Biochemist: How does this 63-residue minibinder sit on its target, competence protein ComFB from Sporosarcina?

Target sequence: MKVHNIMEIVVRDVITKYKNELNMPCTCEQCLNDVLAMTLNNVKPQYVVHESNSAYVRAAHEADRQGATAILTKVAWAAGEVGKNPRCDNMKNPSK

Starting binder: MNELEEYVKSGPPNFNDLVKKFEDMEEKLKAAGASDEELDELAEDFLKAADEFVAMARAKRAS

Predicted starting complex, target first:
Amino acid sequence: MKVHNIMEIVVRDVITKYKNELNMPCTCEQCLNDVLAMTLNNVKPQYVVHESNSAYVRAAHEADRQGATAILTKVAWAAGEVGKNPRCDNMKNPSK
Amino acid sequence: MNELEEYVKSGPPNFNDLVKKFEDMEEKLKAAGASDEELDELAEDFLKAADEFVAMARAKRAS
Repeated sequence: MKVHNIMEIVVRDVITKYKNELNMPCTCEQCLNDVLAMTLNNVKPQYVVHESNSAYVRAAHEADRQGATAILTKVAWAAGEVGKNPRCDNMKNPSK
Repeated sequence: MNELEEYVKSGPPNFNDLVKKFEDMEEKLKAAGASDEELDELAEDFLKAADEFVAMARAKRAS
């Protein structure tokens, strides 16, 4: 059995759109994945059975203005938290 | 009211400053008993302001 959390796509799109404006000291894949995970753990998931509906679900979230602001504000919060203590290899091993 | 749009045009340095401005406005509307329609209008204003912030920031980096 397989279901998909469409919020992964929605939140990833938001992170990608705003990453350079979120004041993160590092935007490497690990840091962006940390933001994604923290955001997803703090928003309500939206599971679907057929991944082919993802474009439709994206459009529905864009039409839900209050839902979209909730996602964007959570992403901004998560980026701030990740930026305080980055866990990426670049920040753990700055000499490398 | 486009208070968020005017705020963005004033050139705040950080996106989180825009977010905080929005959250303050949202809190005041909720405390005043704002309708869902009023909150939806504020949300639309914020999303437009966020897009403008990104566009302005990218334009500065390109120049």

Structural biologist: It uses mainly its second and third helices. The binder's Phe15, Val19, Phe22 and Phe46 cover a patch formed by the target's Tyr18, Leu22, Thr69, Leu72, Thr73 and Ala76. Along the third helix, Asp40 and Glu44 pair with the target's Arg65, Asp51 with Lys17, and Arg61 with Glu21. All structures and binding outcomes here come from computation rather than experiment.

Biochemist: Does a candidate with N14H and R61K improve binding?

Structural biologist: No, predicted binding is neither better nor worse. His14, in a binder loop, keeps asparagine's hydrogen bond to the target's Asn23. On the third helix, Lys61 trades the Glu21 salt bridge for a hydrogen bond to the target's Asn20 backbone, while binder Arg58 settles against Glu21. These changes may offset one another, and the starting design remains the incumbent, our best so far.

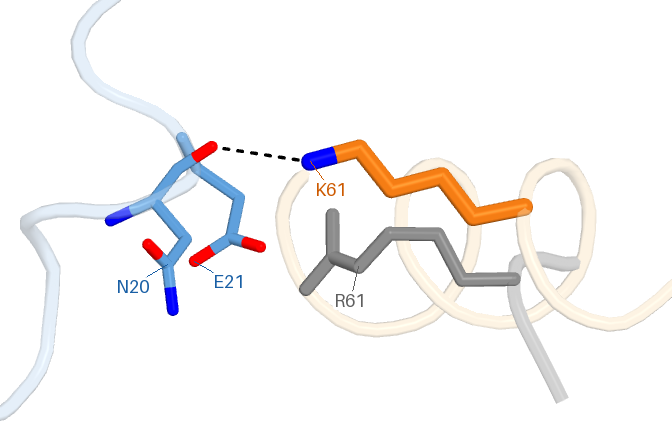
R61K near the target's Asn20 and Glu21, with the old side chain gray, the new one orange and target residues blue. These views use one predicted model apiece and draw its polar contacts as dashes; the text follows the consensus of the predictions, so the two can differ.

Biochemist: What's the verdict on N16H, in the second helix?

Structural biologist: Indifferent, with no real change predicted. Asn16 only grazes the target's Leu22 and Ala76, whereas the larger histidine rests on both and hydrogen-bonds to the Ala76 backbone. Binder Arg58 loses its bond to the target's Lys17 backbone, perhaps cancelling the gain.

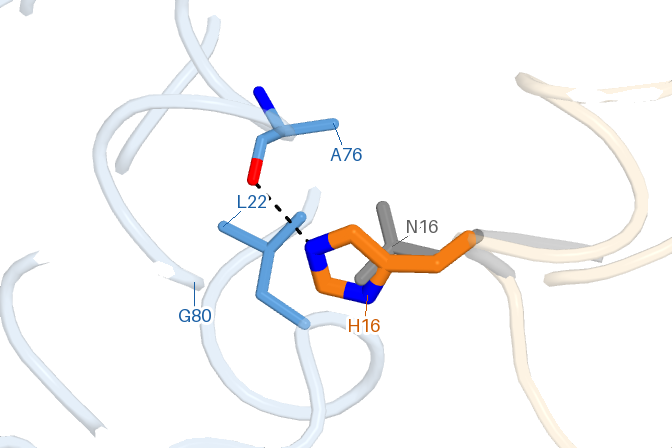
N16H with the target's Leu22, Ala76 and Gly80.

Biochemist: Is E23Q an upgrade over the incumbent?

Structural biologist: No, it's modelled as a sideways move. Glutamate and glutamine alike just brush the target's Thr73 from the second helix, so the charge seems to matter little.

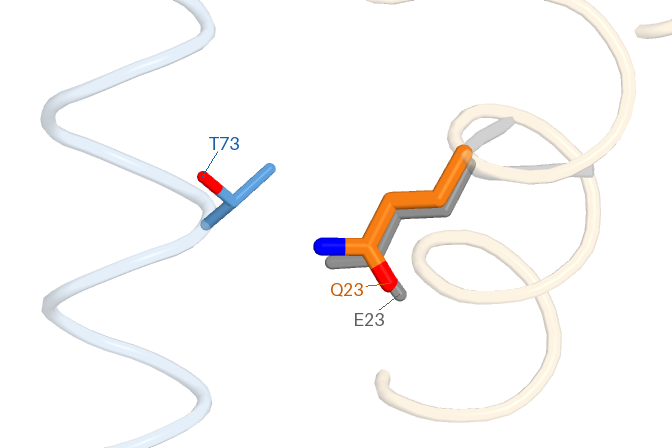
E23Q beside the target's Thr73.

Biochemist: With F46Y, does the binder hold on as well as before?

Structural biologist: No, it's predicted to hold on less well. From the third helix, Phe46 lies against the target's Thr69, Leu72 and Thr73. Tyrosine loses Thr73, and so does binder Phe22. The added hydroxyl probably fits poorly in this snug, largely nonpolar spot.

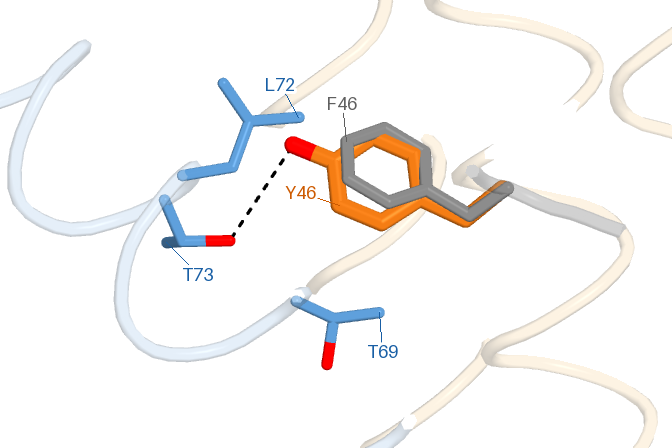
F46Y among the target's Thr69, Leu72 and Thr73.

Biochemist: Is F22V an improvement?

Structural biologist: No, computed binding stays level. The second-helix ring covers the target's Thr69 and Thr73, while valine scarcely reaches Thr73. Binder Leu47 also leaves Thr69, but the backbone of binder Ala43 gains a hydrogen bond to it. A large side chain appears optional at 22.

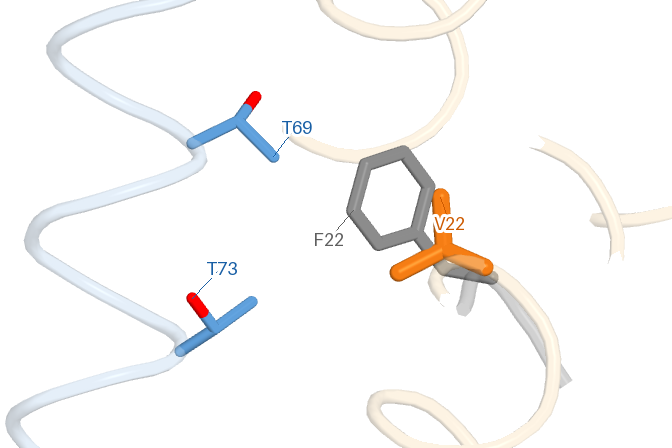
F22V with the target's Thr69 and Thr73.

Biochemist: What's the verdict on E44H?

Structural biologist: No real change in predicted binding. Histidine still leans on the target's Arg65 from the third helix, but without glutamate's salt bridge, and binder Asp36 loses its backbone bond to Gln66. Asp40 still pairs with Arg65, which may make another acid dispensable.

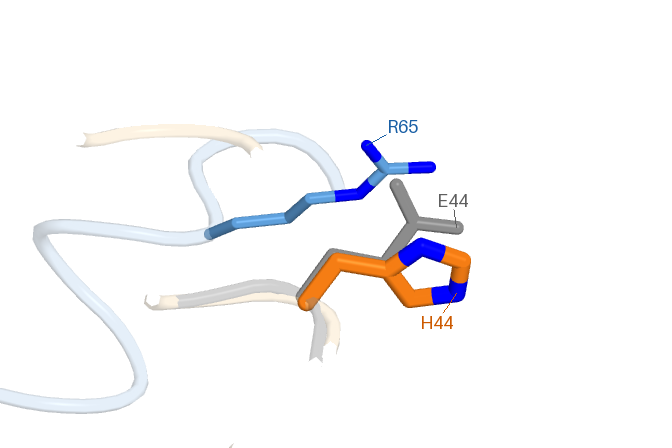
E44H next to the target's Arg65.

Biochemist: Is D51Y with F53D, both in the third helix, an upgrade?

Structural biologist: No, it's a large predicted downgrade. In the incumbent, Asp51 bonds to the target's Lys17 and Tyr18, and Phe53 rests on Glu21. The candidate has no reliable placement, so I can't describe new contacts. Losing Asp51's bonds or putting an acid near Glu21 could hurt, but the pair doesn't separate them.

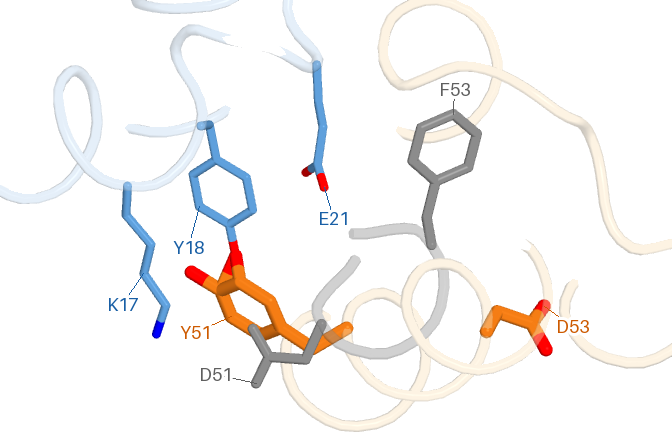
D51Y and F53D with the target's Lys17, Tyr18 and Glu21.

Biochemist: Does a candidate with V19I and D51A keep its hold?

Structural biologist: No, its modelled hold is far weaker. Ile19, in the second helix, meets the target's Thr73 as valine does. Ala51 cannot make aspartate's bonds to Lys17 and Tyr18, and sits loosely near Glu21 and Asn23 instead. Binder Phe15, Asp36 and Arg58 also lose contacts, suggesting a shifted pose to which either mutation could contribute.

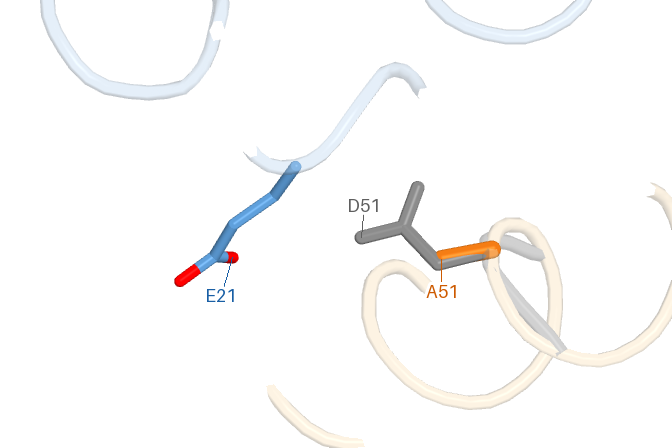
D51A near the target's Glu21, with the old binder laid onto the new pose.

Biochemist: Do F15L and D51Y together improve binding?

Structural biologist: No, the prediction is about even. Tyr51 makes no lasting contact. Leu15, in the second helix, keeps the target's Tyr18 and Leu22, gives up Leu72 and Ala76, and forms a backbone-to-backbone bond with Glu21. Binder Asn16 gains bonds to the Asn23 and Ala76 backbones, while Phe46 loses Thr73. So Asp51 can be replaced, perhaps because this rearrangement compensates.

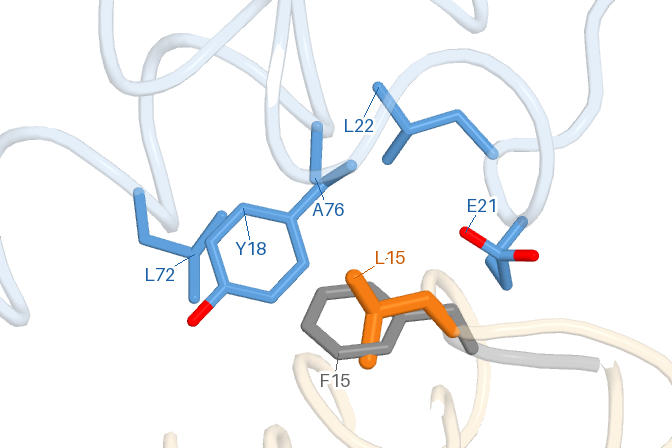
F15L with the target's Tyr18, Glu21, Leu22, Leu72 and Ala76.

Biochemist: What's the verdict on E6R with A43S?

Structural biologist: Favorable: predicted binding is stronger, and this becomes the incumbent. Position 6, in the first helix, has no persistent target contact before or after. Ser43, in the third, keeps alanine's fit against the target's Arg65 and Gln66 and adds a backbone hydrogen bond to Thr69, which binder Leu47 no longer touches. That bond also appears with F22V without benefit, so it may not explain the gain, and neither mutation can take sole credit.

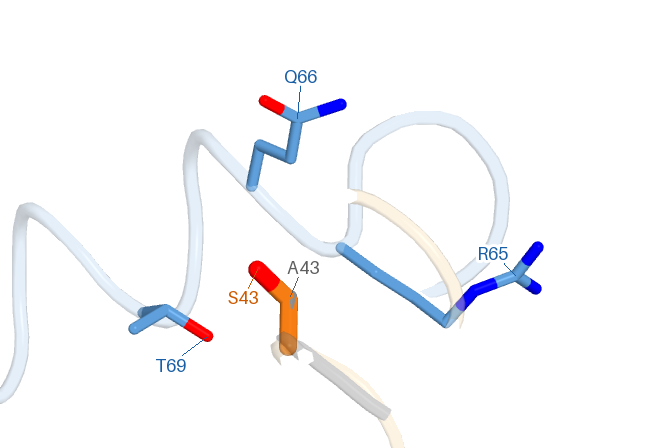
A43S with the target's Arg65, Gln66 and Thr69.

Biochemist: Is S43Q an upgrade on that?

Structural biologist: No, it's a steep downgrade in the model. Glutamine touches the target's Arg65, Gln66 and Thr69, but the backbone bond to Thr69 goes, as does a bond from binder Asp36 to Gln66. Since alanine and serine both fit, the longer side chain probably crowds this close approach between helices.

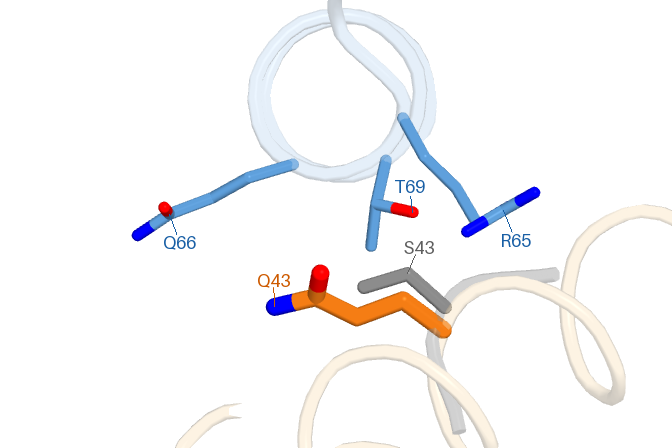
S43Q against the target's Arg65, Gln66 and Thr69.

Biochemist: Does F53Y hold on as well as the incumbent?

Structural biologist: Yes, and it's predicted to hold even better, so we carry it forward. Either ring lies against the target's Glu21, and binder Phe15 now makes a backbone hydrogen bond to Asn23. A hydroxyl plausibly suits this polar edge better than the nonpolar surroundings of position 46, though it shows no bond of its own to the target.

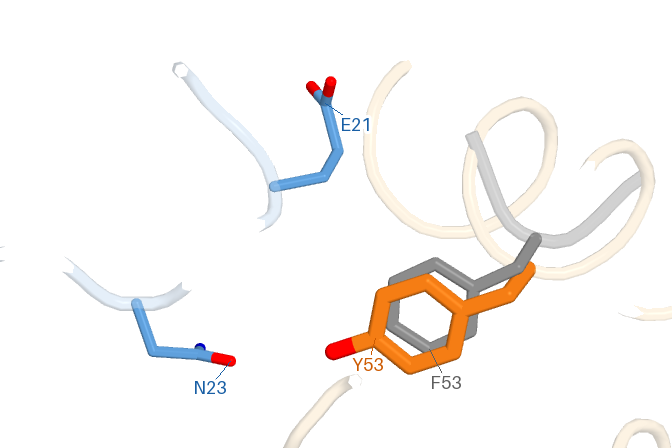
F53Y with the target's Glu21 and Asn23.

Biochemist: Does R61S improve binding?

Structural biologist: No, it's a major predicted regression. In the incumbent, Arg61 bonds to the target's Asn20 backbone and pairs with Glu21. Serine reaches neither, and binder Asn14 and Phe15 both lose contacts with Asn23. With lysine tolerated earlier alongside N14H, I infer that this position needs a long, positive side chain.

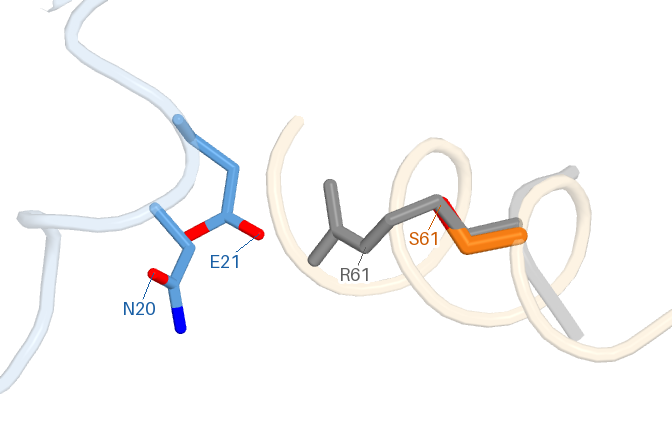
R61S with the target's Asn20 and Glu21.

Biochemist: What's the verdict on A50S?

Structural biologist: Indifferent, by the prediction. Both small side chains only skim the target's Tyr18 and Leu72 from the third helix. Binder Asp51 loses its hydrogen bond to Tyr18 at no evident cost.

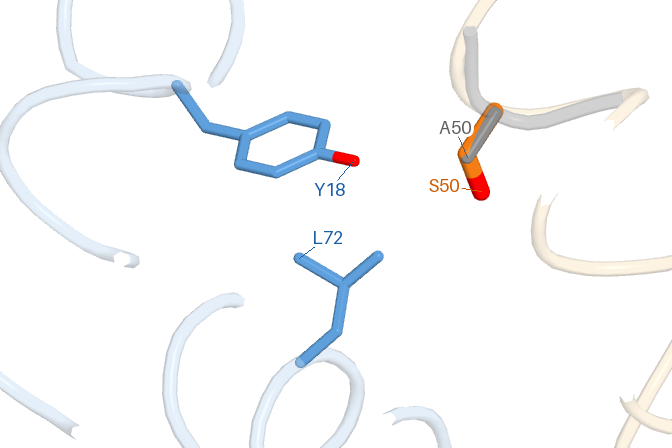
A50S near the target's Tyr18 and Leu72.

Biochemist: Is K60R an upgrade?

Structural biologist: No, it computes as a sideways step. The mutation keeps the charge at a third-helix position that doesn't engage the target. Binder Asn14's hydrogen bond to the target's Asn23 disappears, apparently harmlessly.

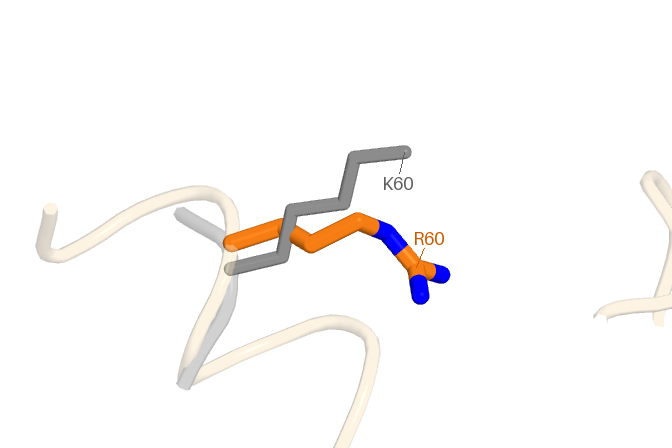
K60R, with no target residue close enough to be drawn.

Biochemist: Does the binder hold on as well with N16H and A57S?

Structural biologist: No, its predicted hold weakens. His16 keeps the bond to the target's Ala76 backbone that Asn16 now makes, and adds Leu22. In the third helix, Ser57 hydrogen-bonds to Glu21, which alanine hardly touches. Yet binder Arg58 stops resting on Glu21, and Asn14 and Phe15 lose contacts with Asn23. Serine may disturb that arrangement, but N16H was neutral only in the starting design, so the blame is uncertain.

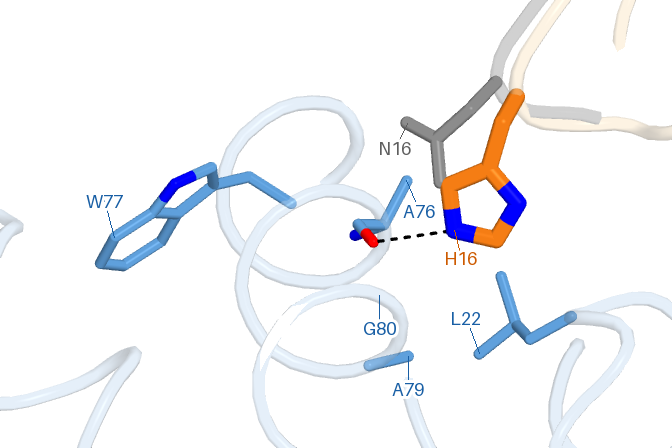
N16H with the target's Leu22, Ala76, Trp77, Ala79 and Gly80.

Biochemist: Is D45N an improvement?

Structural biologist: No, binding is expected to be neither better nor worse. Neither side chain engages the target from this third-helix position, which probably explains why the charge can go.

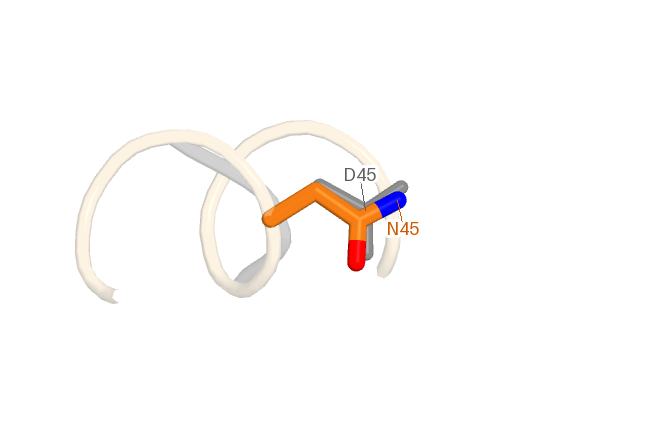
D45N, with no target residue near enough to show.

Biochemist: What's the verdict on N14E?

Structural biologist: Essentially unchanged in the model. Glutamate still rests on the target's Asn23 but drops asparagine's hydrogen bond to it. As with K60R, that bond seems expendable.

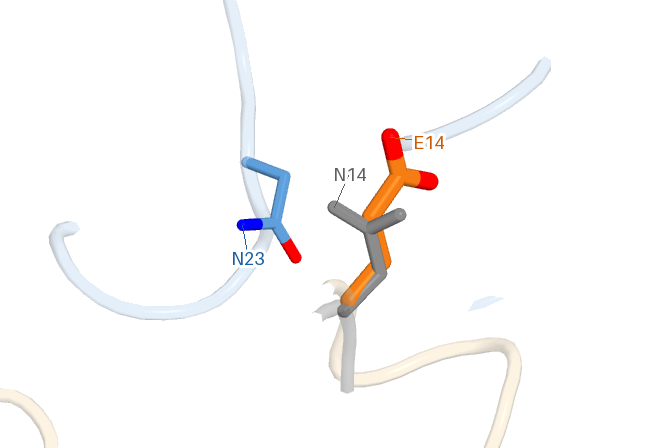
N14E beside the target's Asn23.

Biochemist: Is R58K an upgrade over the incumbent?

Structural biologist: No, it's a predicted downgrade. From the third helix, Arg58 bonds to the target's Lys17 backbone and forms a salt bridge with Glu21. Lysine keeps the charge but holds neither. Binder Asn14 also leaves Asn23 and Phe15 leaves Leu22, despite some new packing elsewhere. Arginine's longer reach and branched hydrogen-bonding tip probably let it span both partners.

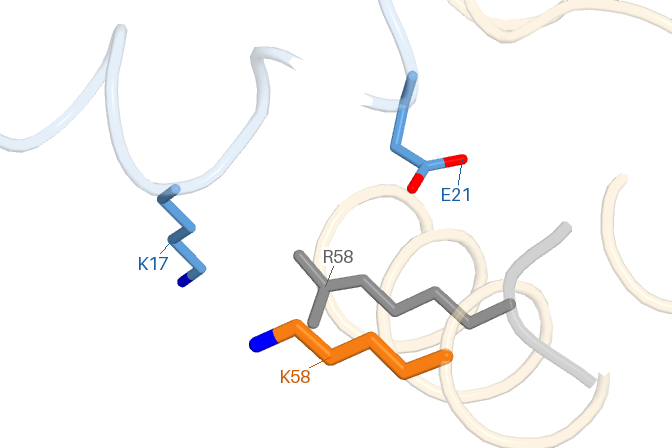
R58K with the target's Lys17 and Glu21.

Biochemist: Which design comes out best overall?

Structural biologist: The one carrying E6R, A43S and F53Y. It is predicted to bind far better than the start, with a confidently modelled interface.

Final binder: MNELERYVKSGPPNFNDLVKKFEDMEEKLKAAGASDEELDELSEDFLKAADEYVAMARAKRAS

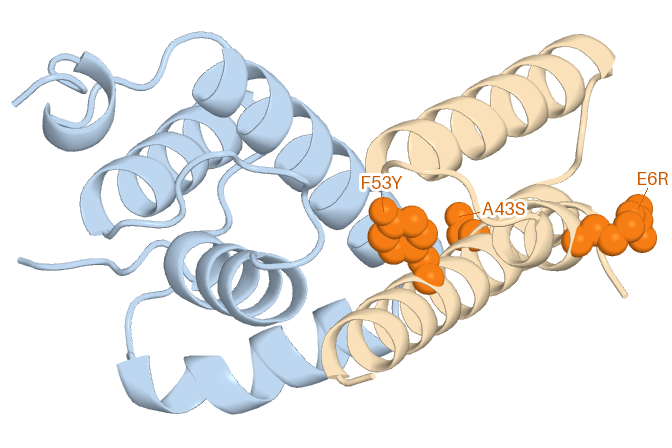
The final complex, with the target pale blue, the binder pale orange and the side chains that differ from the start as orange spheres.

Biochemist: So what does this target want from a binder?

Structural biologist: The predictions favor a nonpolar center with polar partners on either side. In the center, binder Phe15 and Phe46 cover the target's patch from Tyr18 and Leu22 across to Leu72 and Thr73. Position 46 prefers phenylalanine to tyrosine, while 22 can shrink.

On one side, the target's Arg65, Gln66 and Thr69 favor a small residue at binder position 43, with Asp36 and Asp40 supplying polar contacts. The best design has serine there, together with Arg6, and glutamine is one to avoid.

On the other side, the target's Lys17, Asn20 and Glu21 favor arginine at binder position 58, a long positive side chain at 61 and tyrosine at 53. Asp51 is worth keeping for Lys17 and Tyr18, since two of the three candidates replacing it fare far worse, though each carries another mutation. Binder positions 14, 23, 44, 45, 50 and 60 tolerate the substitutions tried. Above all, the predictions argue against shortening the basic side chains that reach Glu21, crowding position 43, or adding a hydroxyl at 46.